# Designing a nanobody against a Marinobacterium DUF3081 protein

The target, a DUF3081 family protein from Marinobacterium: MEHRFSVVSALKAFNRITQRGEKGAEGHVLDGVTARAEYDGYTVSMTDGRVTLYIYFHNKYKFDFERSADLDRFMETLERLSE

The starting nanobody (VHH): QVQLVESGGGSVQAGGSLRLSCAASGNTSSIFNVGWFRQAPGKEREGVAALNLIIDFTYYADSVKGRFTVSLDNAKNTVYLQMNSLKPEDTALYYCAARAERDYDDIDGEVEYDYWGQGTQVTVSA

The two are predicted to dock like this:
């Protein structure tokens, strides 16, 4: 299955996690993904512990990951959460 | 296409207030982020404030926090920047910019704003 990235879909997943997820010390967690607003006041992030997506004020974003297989699984999870 | 038109700029003494407007027209339904930027002569353009319409997230630069407020009037397709307690260092050409949803975005991409207004001048005298 080919995964497609859309920053809008990622933002929708962020909303789902913050609305339905369990609140903890680091943010909200749903389906193994932690969503939080960063302390700088202009970054939000989502991570599954292996991959982190940062979304910044200027619609700039960055994925932090080591393996493409980890990214593929993360993207699949975000797609499901954005539905 | 989307057109953005800024208005409300002008000259004011330090301590004064101005309200900028960014009126959007055209196919605005895909817009999810509206930002305010400013550029003073001889300086790089800098972000001042932004409103994310999906996650209800508002950003302010440290230099304007507590003095500037961004807001949206959906009925008029207009974003406002209320500027209070103005300082001479706020003197600049102010722009609004908007980002529209795309079908796909690059994994390792920087996404620029799609639409920019012409700018409105704000001049704050000591």
């Amino acid at each position: 299955m080919e995964h497609r990235f859309s920053v809008v879909s990622a933002l929708k997943a962020f909303n789902r996690i913050t609305q339905r997820g369990e609140k903890g010390a680091e943010g909200h967690v749903l389906d193994g993904v932690t969503a939080r607003a960063e302390y700088d006041g202009y970054t939000v992030s989502m991570t599954d512990g292996r991959v982190t997506l940062y979304i910044y004020f200027h619609n700039k974003y960055k994925f932090d990951f080591e393996r493409s297989a980890d990214l593929d699984r993360f993207m699949e999870t975000l797609e499901r959460l954005s539905e | 296409q989307v057109q953005l038109v800024e208005s409300g700029g002008g000259s004011v003494q330090a301590g004064g207030s101005l309200r900028l407007s960014c009126a959007a027209s055209g196919n605005t339904s895909s817009i999810f982020n509206v930002g305010w930027f400013r550029q003073a002569p001889g300086k790089e353009r800098e972000g001042v404030a932004a409103l994310n319409l999906i996650i209800d997230f508002t950003y302010y630069a440290d230099s304007v926090k507590g003095r500037f407020t961004v807001s949206l009037d959906n009925a008029k397709n207009t974003v406002y920047l209320q500027m209070n307690s103005l300082k001479p260092e706020d003197t600049a050409l102010y722009y609004c910019a908007a980002r529209a949803e795309r079908d796909y975005d690059d994994i390792d991409g920087e996404v620029e704003y799609d639409y920019w207004g012409q700018g409105t001048q704000v001049t704050v005298s000591a």

The site combines a helical face (target V7, V8, L11), nearby loops (R4–S6, G41–Y42, F57–H58) and a strand (N59–F63). Initially, the binder's CDR1 and CDR2 loops cover the helix and target F57, while CDR3 reaches the N-terminal loop and the strand. Numbering is sequential along each chain, not an antibody scheme.

Every structure and binding outcome here is a prediction, and nothing was measured. All mutations are in the binder, and each trial is compared with the baseline, the best design so far.

## Trial 1: F32→Y, D103→L, V111→L

Problem: What happens with F32→Y in CDR1, plus D103→L and V111→L in CDR3?

Solution: Predicted affinity rises, making this the baseline. Binder L103 rests against target R4 and S6, where aspartate only grazed the loop. Binder L111 adds target K60 and a backbone hydrogen bond with N59, although binder Y32 gives up N59. Fuller CDR3 packing may help, but the mutations share the credit.

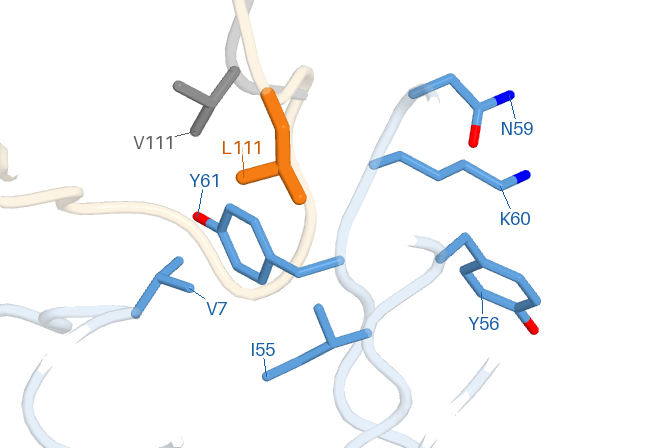
V111→L beside target V7 and N59–Y61, with the old side chain gray, the new one orange and target residues blue. Only one of the repeated predictions is pictured each time, with dashes for its possible hydrogen bonds; the text follows the consensus of the predictions, so the two can differ.

## Trial 2: Y59→F, I107→M, D108→E

Problem: How does Y59→F in CDR2 fare alongside I107→M and D108→E in CDR3?

Solution: It comes out behind in the prediction. Binder F59 exchanges target H58 for T43, V44 and F57. Binder M107 reaches target F5 and L71 but loses isoleucine's backbone bond with F63, while E108 loses its bond to target Y61 and contact with K62. A loosened grip on the strand may be responsible.

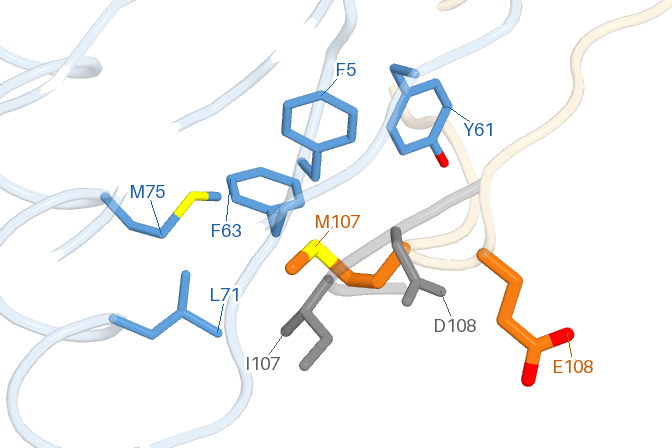
I107→M and D108→E near target F5, Y61 and F63, with the old binder laid onto the new pose.

## Trial 3: F57→S, E101→L, D105→N

Problem: What follows from F57→S in CDR2, with E101→L and D105→N in CDR3?

Solution: Predicted affinity falls sharply, and the binder cannot be placed reliably. In the baseline, binder F57 covers target A37, G41–V44 and F57, E101 hydrogen-bonds to target S6, and D105 forms a salt bridge with target R4. Removing a ring and both charges probably sacrifices too much.

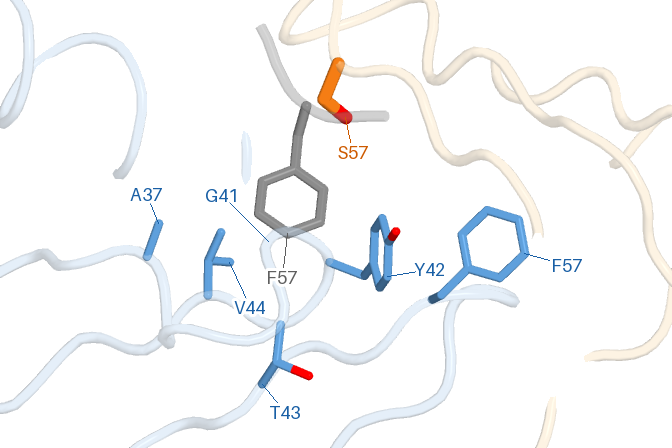
F57→S with target A37, G41–V44 and F57.

## Trial 4: D106→E, I107→M

Problem: How do the CDR3 neighbors D106→E and I107→M perform together?

Solution: The pair is computed to be unfavorable. Binder positions 106 and 107 keep their backbone bonds to target Y61 and F63, and methionine extends to target H3 and L71. These contacts do not explain the decline.

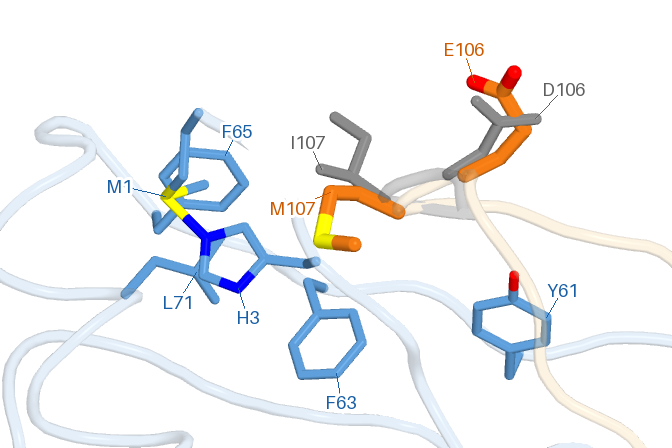
I107→M and D106→E near target H3, Y61, F63 and L71.

## Trial 5: N33→Q, D56→G

Problem: What do N33→Q in CDR1 and D56→G in CDR2 do?

Solution: The variant comes out ahead in the prediction and becomes the baseline. Binder N33 had no lasting contact, whereas the longer glutamine hydrogen-bonds to the backbone of target F57. Binder position 56 stays off the target, and some packing elsewhere is lost. The new bond is a plausible cause, though glycine could help indirectly.

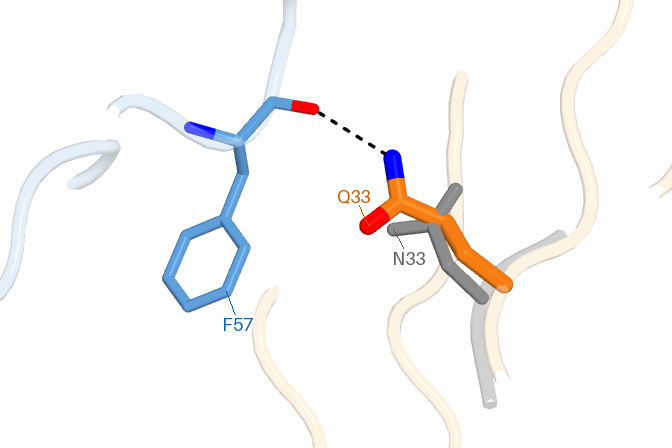
N33→Q beside target F57.

## Trial 6: I54→A, Y104→R

Problem: Where does I54→A in CDR2, paired with Y104→R in CDR3, lead?

Solution: Predicted affinity falls steeply, although the contact partners stay the same. Binder A54 still meets target L11 and N15, and R104 still meets target F5 and Y61. Alanine may bury less surface, and arginine may suit aromatic neighbors less well, but the contacts cannot settle this.

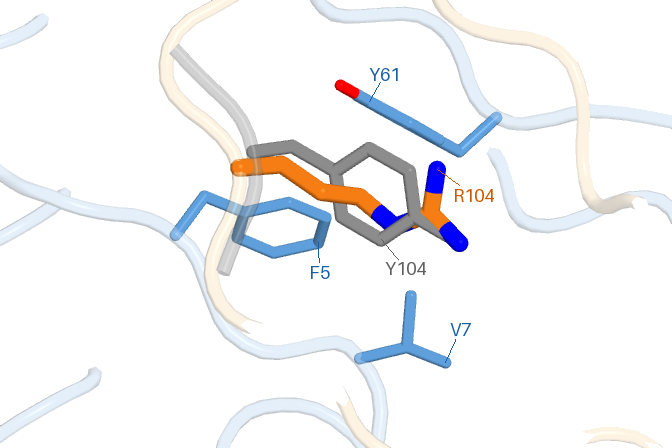
Y104→R with target F5, V7 and Y61.

## Trial 7: Y59→M, L103→R, Y104→V

Problem: What results from Y59→M in CDR2, with L103→R and Y104→V in CDR3?

Solution: The combination is computed to be unfavorable. Binder R103 gains a hydrogen bond to target S9 and a salt bridge with E79, and M59 adds target F57. However, binder V104 no longer reaches target Y61. Losing that aromatic packing may outweigh the new polar bonds.

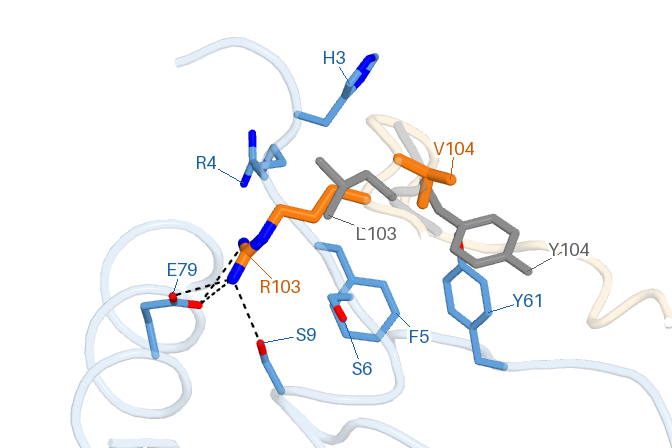
L103→R and Y104→V near target F5, S9, Y61 and E79.

## Trial 8: Y59→F, I107→M

Problem: What is the effect of Y59→F in CDR2 with only I107→M in CDR3?

Solution: This design comes out behind in the prediction. The pose shifts, and binder F59 trades target H58 for G41 and F57. Binder M107 reaches target F5 and M75 but loses the F63 backbone bond, and binder R99 releases target F57 and H58. Methionine is common to trials 2, 4 and 8, making it a suspect.

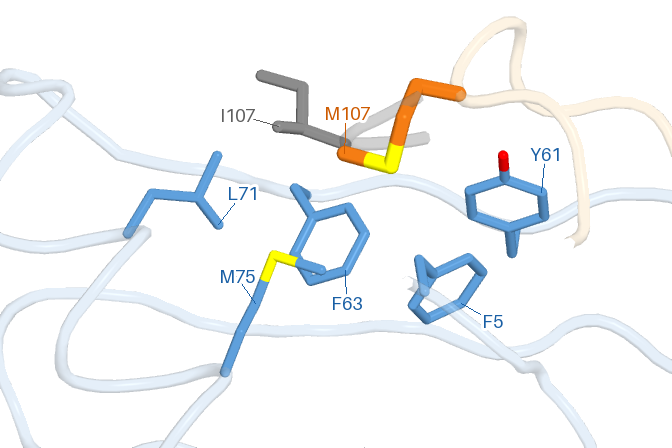
I107→M near target F5, F63 and M75, with the old binder laid onto the new pose.

## Trial 9: R102→G, L103→D, L111→V

Problem: How does CDR3 respond to R102→G, L103→D and L111→V?

Solution: Predicted affinity falls a long way. In a shifted pose, binder G102 leaves the target, D103 only brushes target S6, and V111 loses target K60 and Y61. Binder R99 and E101 also lose hydrogen bonds. This supports a role for the leucines, though glycine may itself loosen the loop.

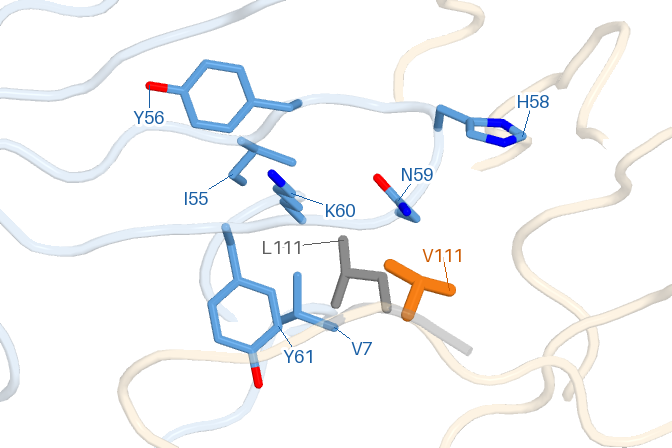
L111→V with target V7 and H58–Y61.

## Trial 10: Y59→F, D106→E, D108→E

Problem: What comes of Y59→F in CDR2, with D106→E and D108→E in CDR3?

Solution: The set is computed to be favorable and becomes the baseline. Without its hydroxyl, binder F59 lies against target G41, Y42 and F57, leaving H58, and plausibly suits this aromatic patch better. The glutamates preserve the backbone bond to target Y61 and contact with K62. Each mutation previously lost in company with I107→M, which strengthens the case against methionine.

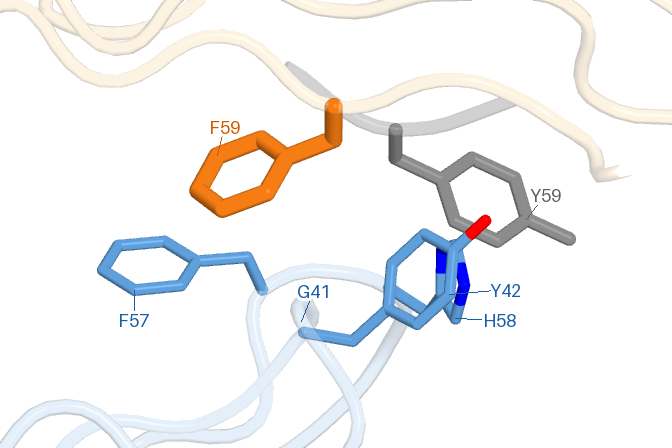
Y59→F with target G41, Y42, F57 and H58.

## Trial 11: Y32→E, D105→N, I107→A

Problem: How does Y32→E in CDR1 combine with D105→N and I107→A in CDR3?

Solution: The variant comes out far behind in the prediction. Binder E32 loses target V7 and sets a charge beside nonpolar V8, a likely cost. Binder N105 gains a hydrogen bond to target R4. Binder A107 retains target F63 and F65, but offers them much less side chain.

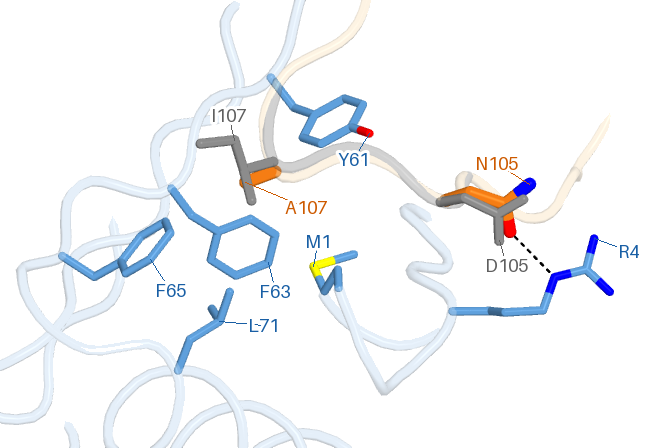
I107→A and D105→N near target R4, F63 and F65.

## Trial 12: N52→A, I55→T, R102→S

Problem: What changes with N52→A and I55→T in CDR2, plus R102→S in CDR3?

Solution: Predicted affinity falls. Binder positions 52 and 102 keep their partners, but T55 touches only target L11, whereas isoleucine also reached target F57. A smaller, more polar residue probably fills this hydrophobic space poorly.

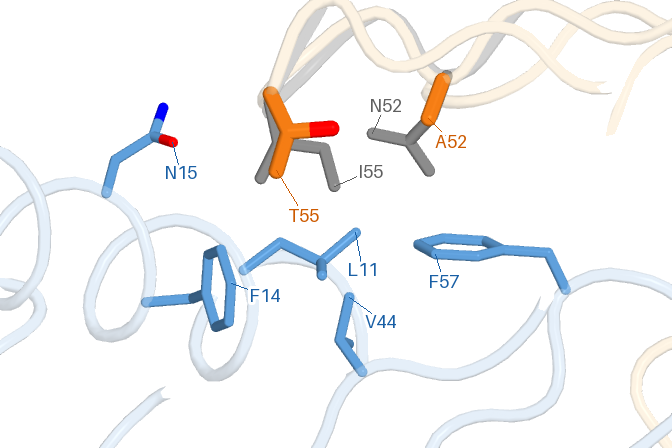
I55→T and N52→A near target L11, F14 and F57.

## Trial 13: F57→S, R99→N, L111→M

Problem: What does F57→S in CDR2 do alongside R99→N and L111→M in CDR3?

Solution: The change is computed to be strongly unfavorable. Binder S57 loses target V44, and N99, much shorter than arginine, no longer bonds to the backbone of target F57 and H58. Binder Q33 also releases target F57. Since binder M111 keeps leucine's contacts, the other mutations are likelier causes.

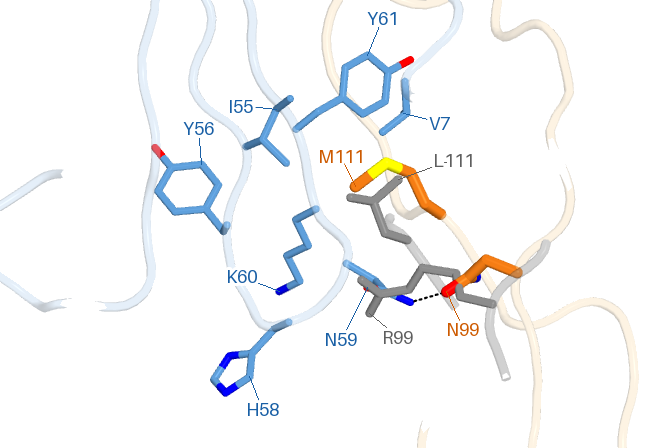
L111→M and R99→N near target V7 and H58–Y61.

## Trial 14: I55→L, I107→L, L111→V

Problem: How do I55→L in CDR2 and I107→L and L111→V in CDR3 fare?

Solution: They come out behind in the prediction. Binder L55 swaps target F57 for F14 and N15, L107 extends to target L71, and V111 loses target V7. Binder I54 also loses its bond to target N15. All the replacements are hydrophobic, so shape appears to matter too.

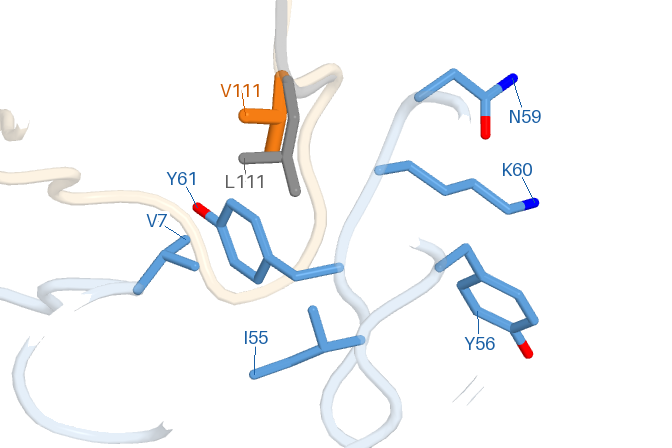
L111→V beside target V7 and N59–Y61.

## Trial 15: E101→R, L103→I, G109→V

Problem: What happens to CDR3 with E101→R, L103→I and G109→V?

Solution: Predicted affinity falls drastically, and no dependable placement emerges. In the baseline, binder E101 bonds to target S6, L103 contacts target R4 and S6, and G109 pairs its backbone with target Y61. Charge reversal could break the S6 bond, and branched valine could distort a loop that relies on glycine.

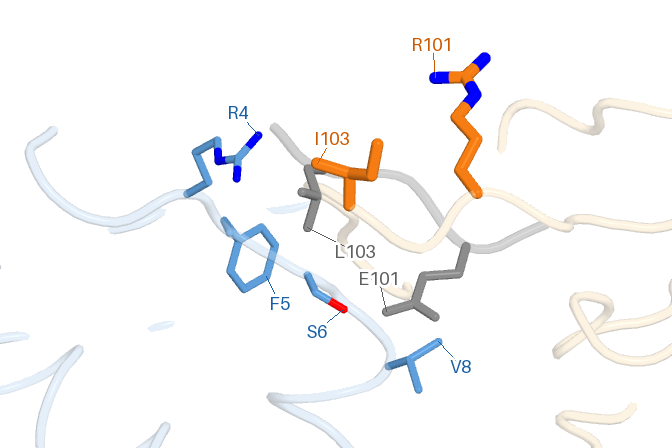
L103→I and E101→R near target R4–S6 and V8, with the variant laid onto the earlier design's pose.

## Trial 16: N52→M, D105→Y, E108→S

Problem: What follows from N52→M in CDR2, with D105→Y and E108→S in CDR3?

Solution: These mutations are computed to be unfavorable. Binder M52 adds target L11, Y105 leans on target R4, and S108 stays beside target K62, while binder L103 loses target S6. Removing acids near arginine and lysine may cost more than the added packing returns.

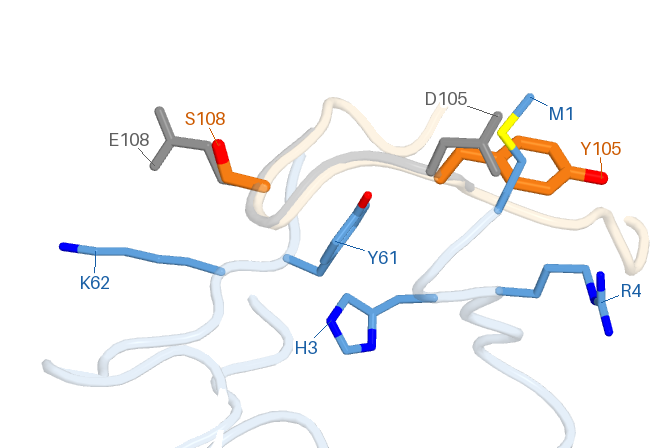
D105→Y and E108→S near target R4, Y61 and K62.

## Trial 17: R99→Y, L103→S, L111→Q

Problem: How does CDR3 perform with R99→Y, L103→S and L111→Q?

Solution: Predicted affinity falls heavily. Binder Y99 keeps the bond to target H58 but not F57, and S103 loses target S6. Binder Q111 merely skims target H58 and N59, giving up leucine's packing and backbone bond. A polar amide seems ill suited between target V7 and Y61.

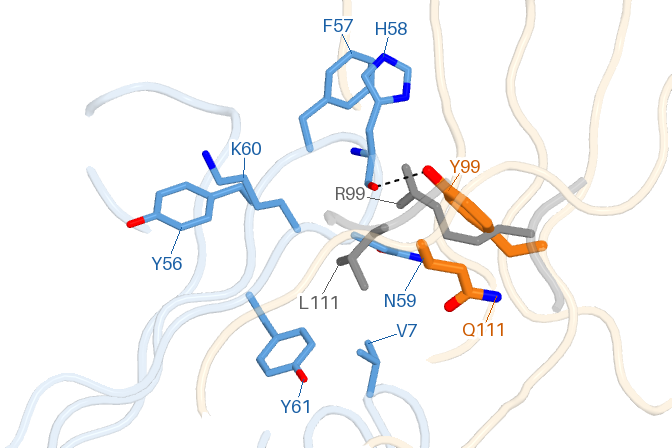
L111→Q and R99→Y near target V7 and F57–Y61.

## Trial 18: F59→A, L111→I

Problem: What do F59→A in CDR2 and L111→I in CDR3 produce?

Solution: The pair comes out far behind in the prediction. Binder A59 keeps target Y42 but loses G41 and F57, while I111 preserves leucine's partners. The missing ring is the more visible cause, though isoleucine's different branching could contribute.

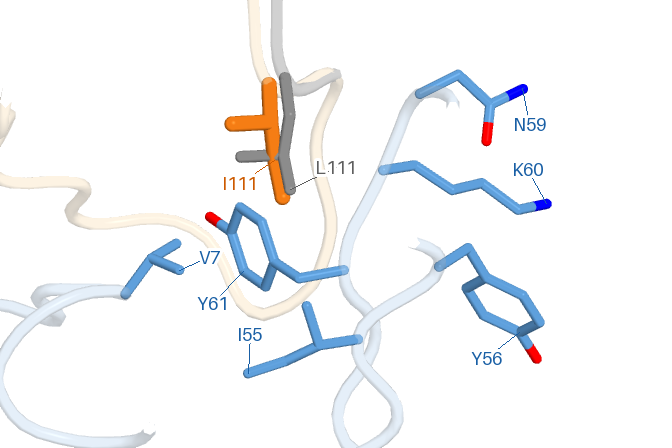
L111→I with target V7 and N59–Y61.

## The final design

The best design is that of trial 10, carrying F32→Y, N33→Q, D56→G, Y59→F, D103→L, D106→E, D108→E and V111→L. Its interface is modelled with confidence, and it comes out far ahead of the start in the prediction.

Its sequence: QVQLVESGGGSVQAGGSLRLSCAASGNTSSIYQVGWFRQAPGKEREGVAALNLIIGFTFYADSVKGRFTVSLDNAKNTVYLQMNSLKPEDTALYYCAARAERLYDEIEGELEYDYWGQGTQVTVSA

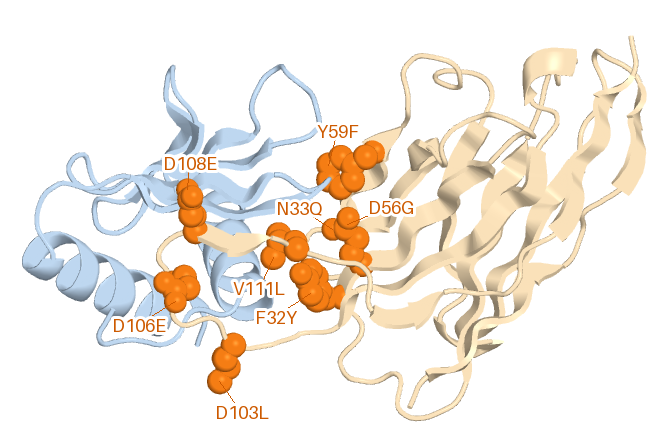
The whole final complex, with the target pale blue, the binder pale orange and side chains that differ from the start as orange spheres.

## What this target wants

The predictions favor a CDR3 that pairs its backbone with the target: binder I107, G109 and L111 with strand residues F63, Y61 and N59, and binder Y104 with loop residue F5. They favor leucine at binder positions 103 and 111, isoleucine at 107 and an aromatic ring at 104.

Against the helix, the preferred binder residues are aromatic Y32 and aliphatic I54 and I55. Binder F57 and F59 supply rings for the patch around target Y42 and V44. Long polar side chains, binder Q33 and R99, reach the backbone of the target's F57–H58 loop, while acidic E101 and E108 sit by target S6 and K62.

The predictions argue against shrinking the binder's rings, making its leucines polar, removing its CDR3 acids or placing methionine at 107. Because every trial combines mutations, these preferences remain inferences, and added contacts alone do not guarantee higher predicted affinity.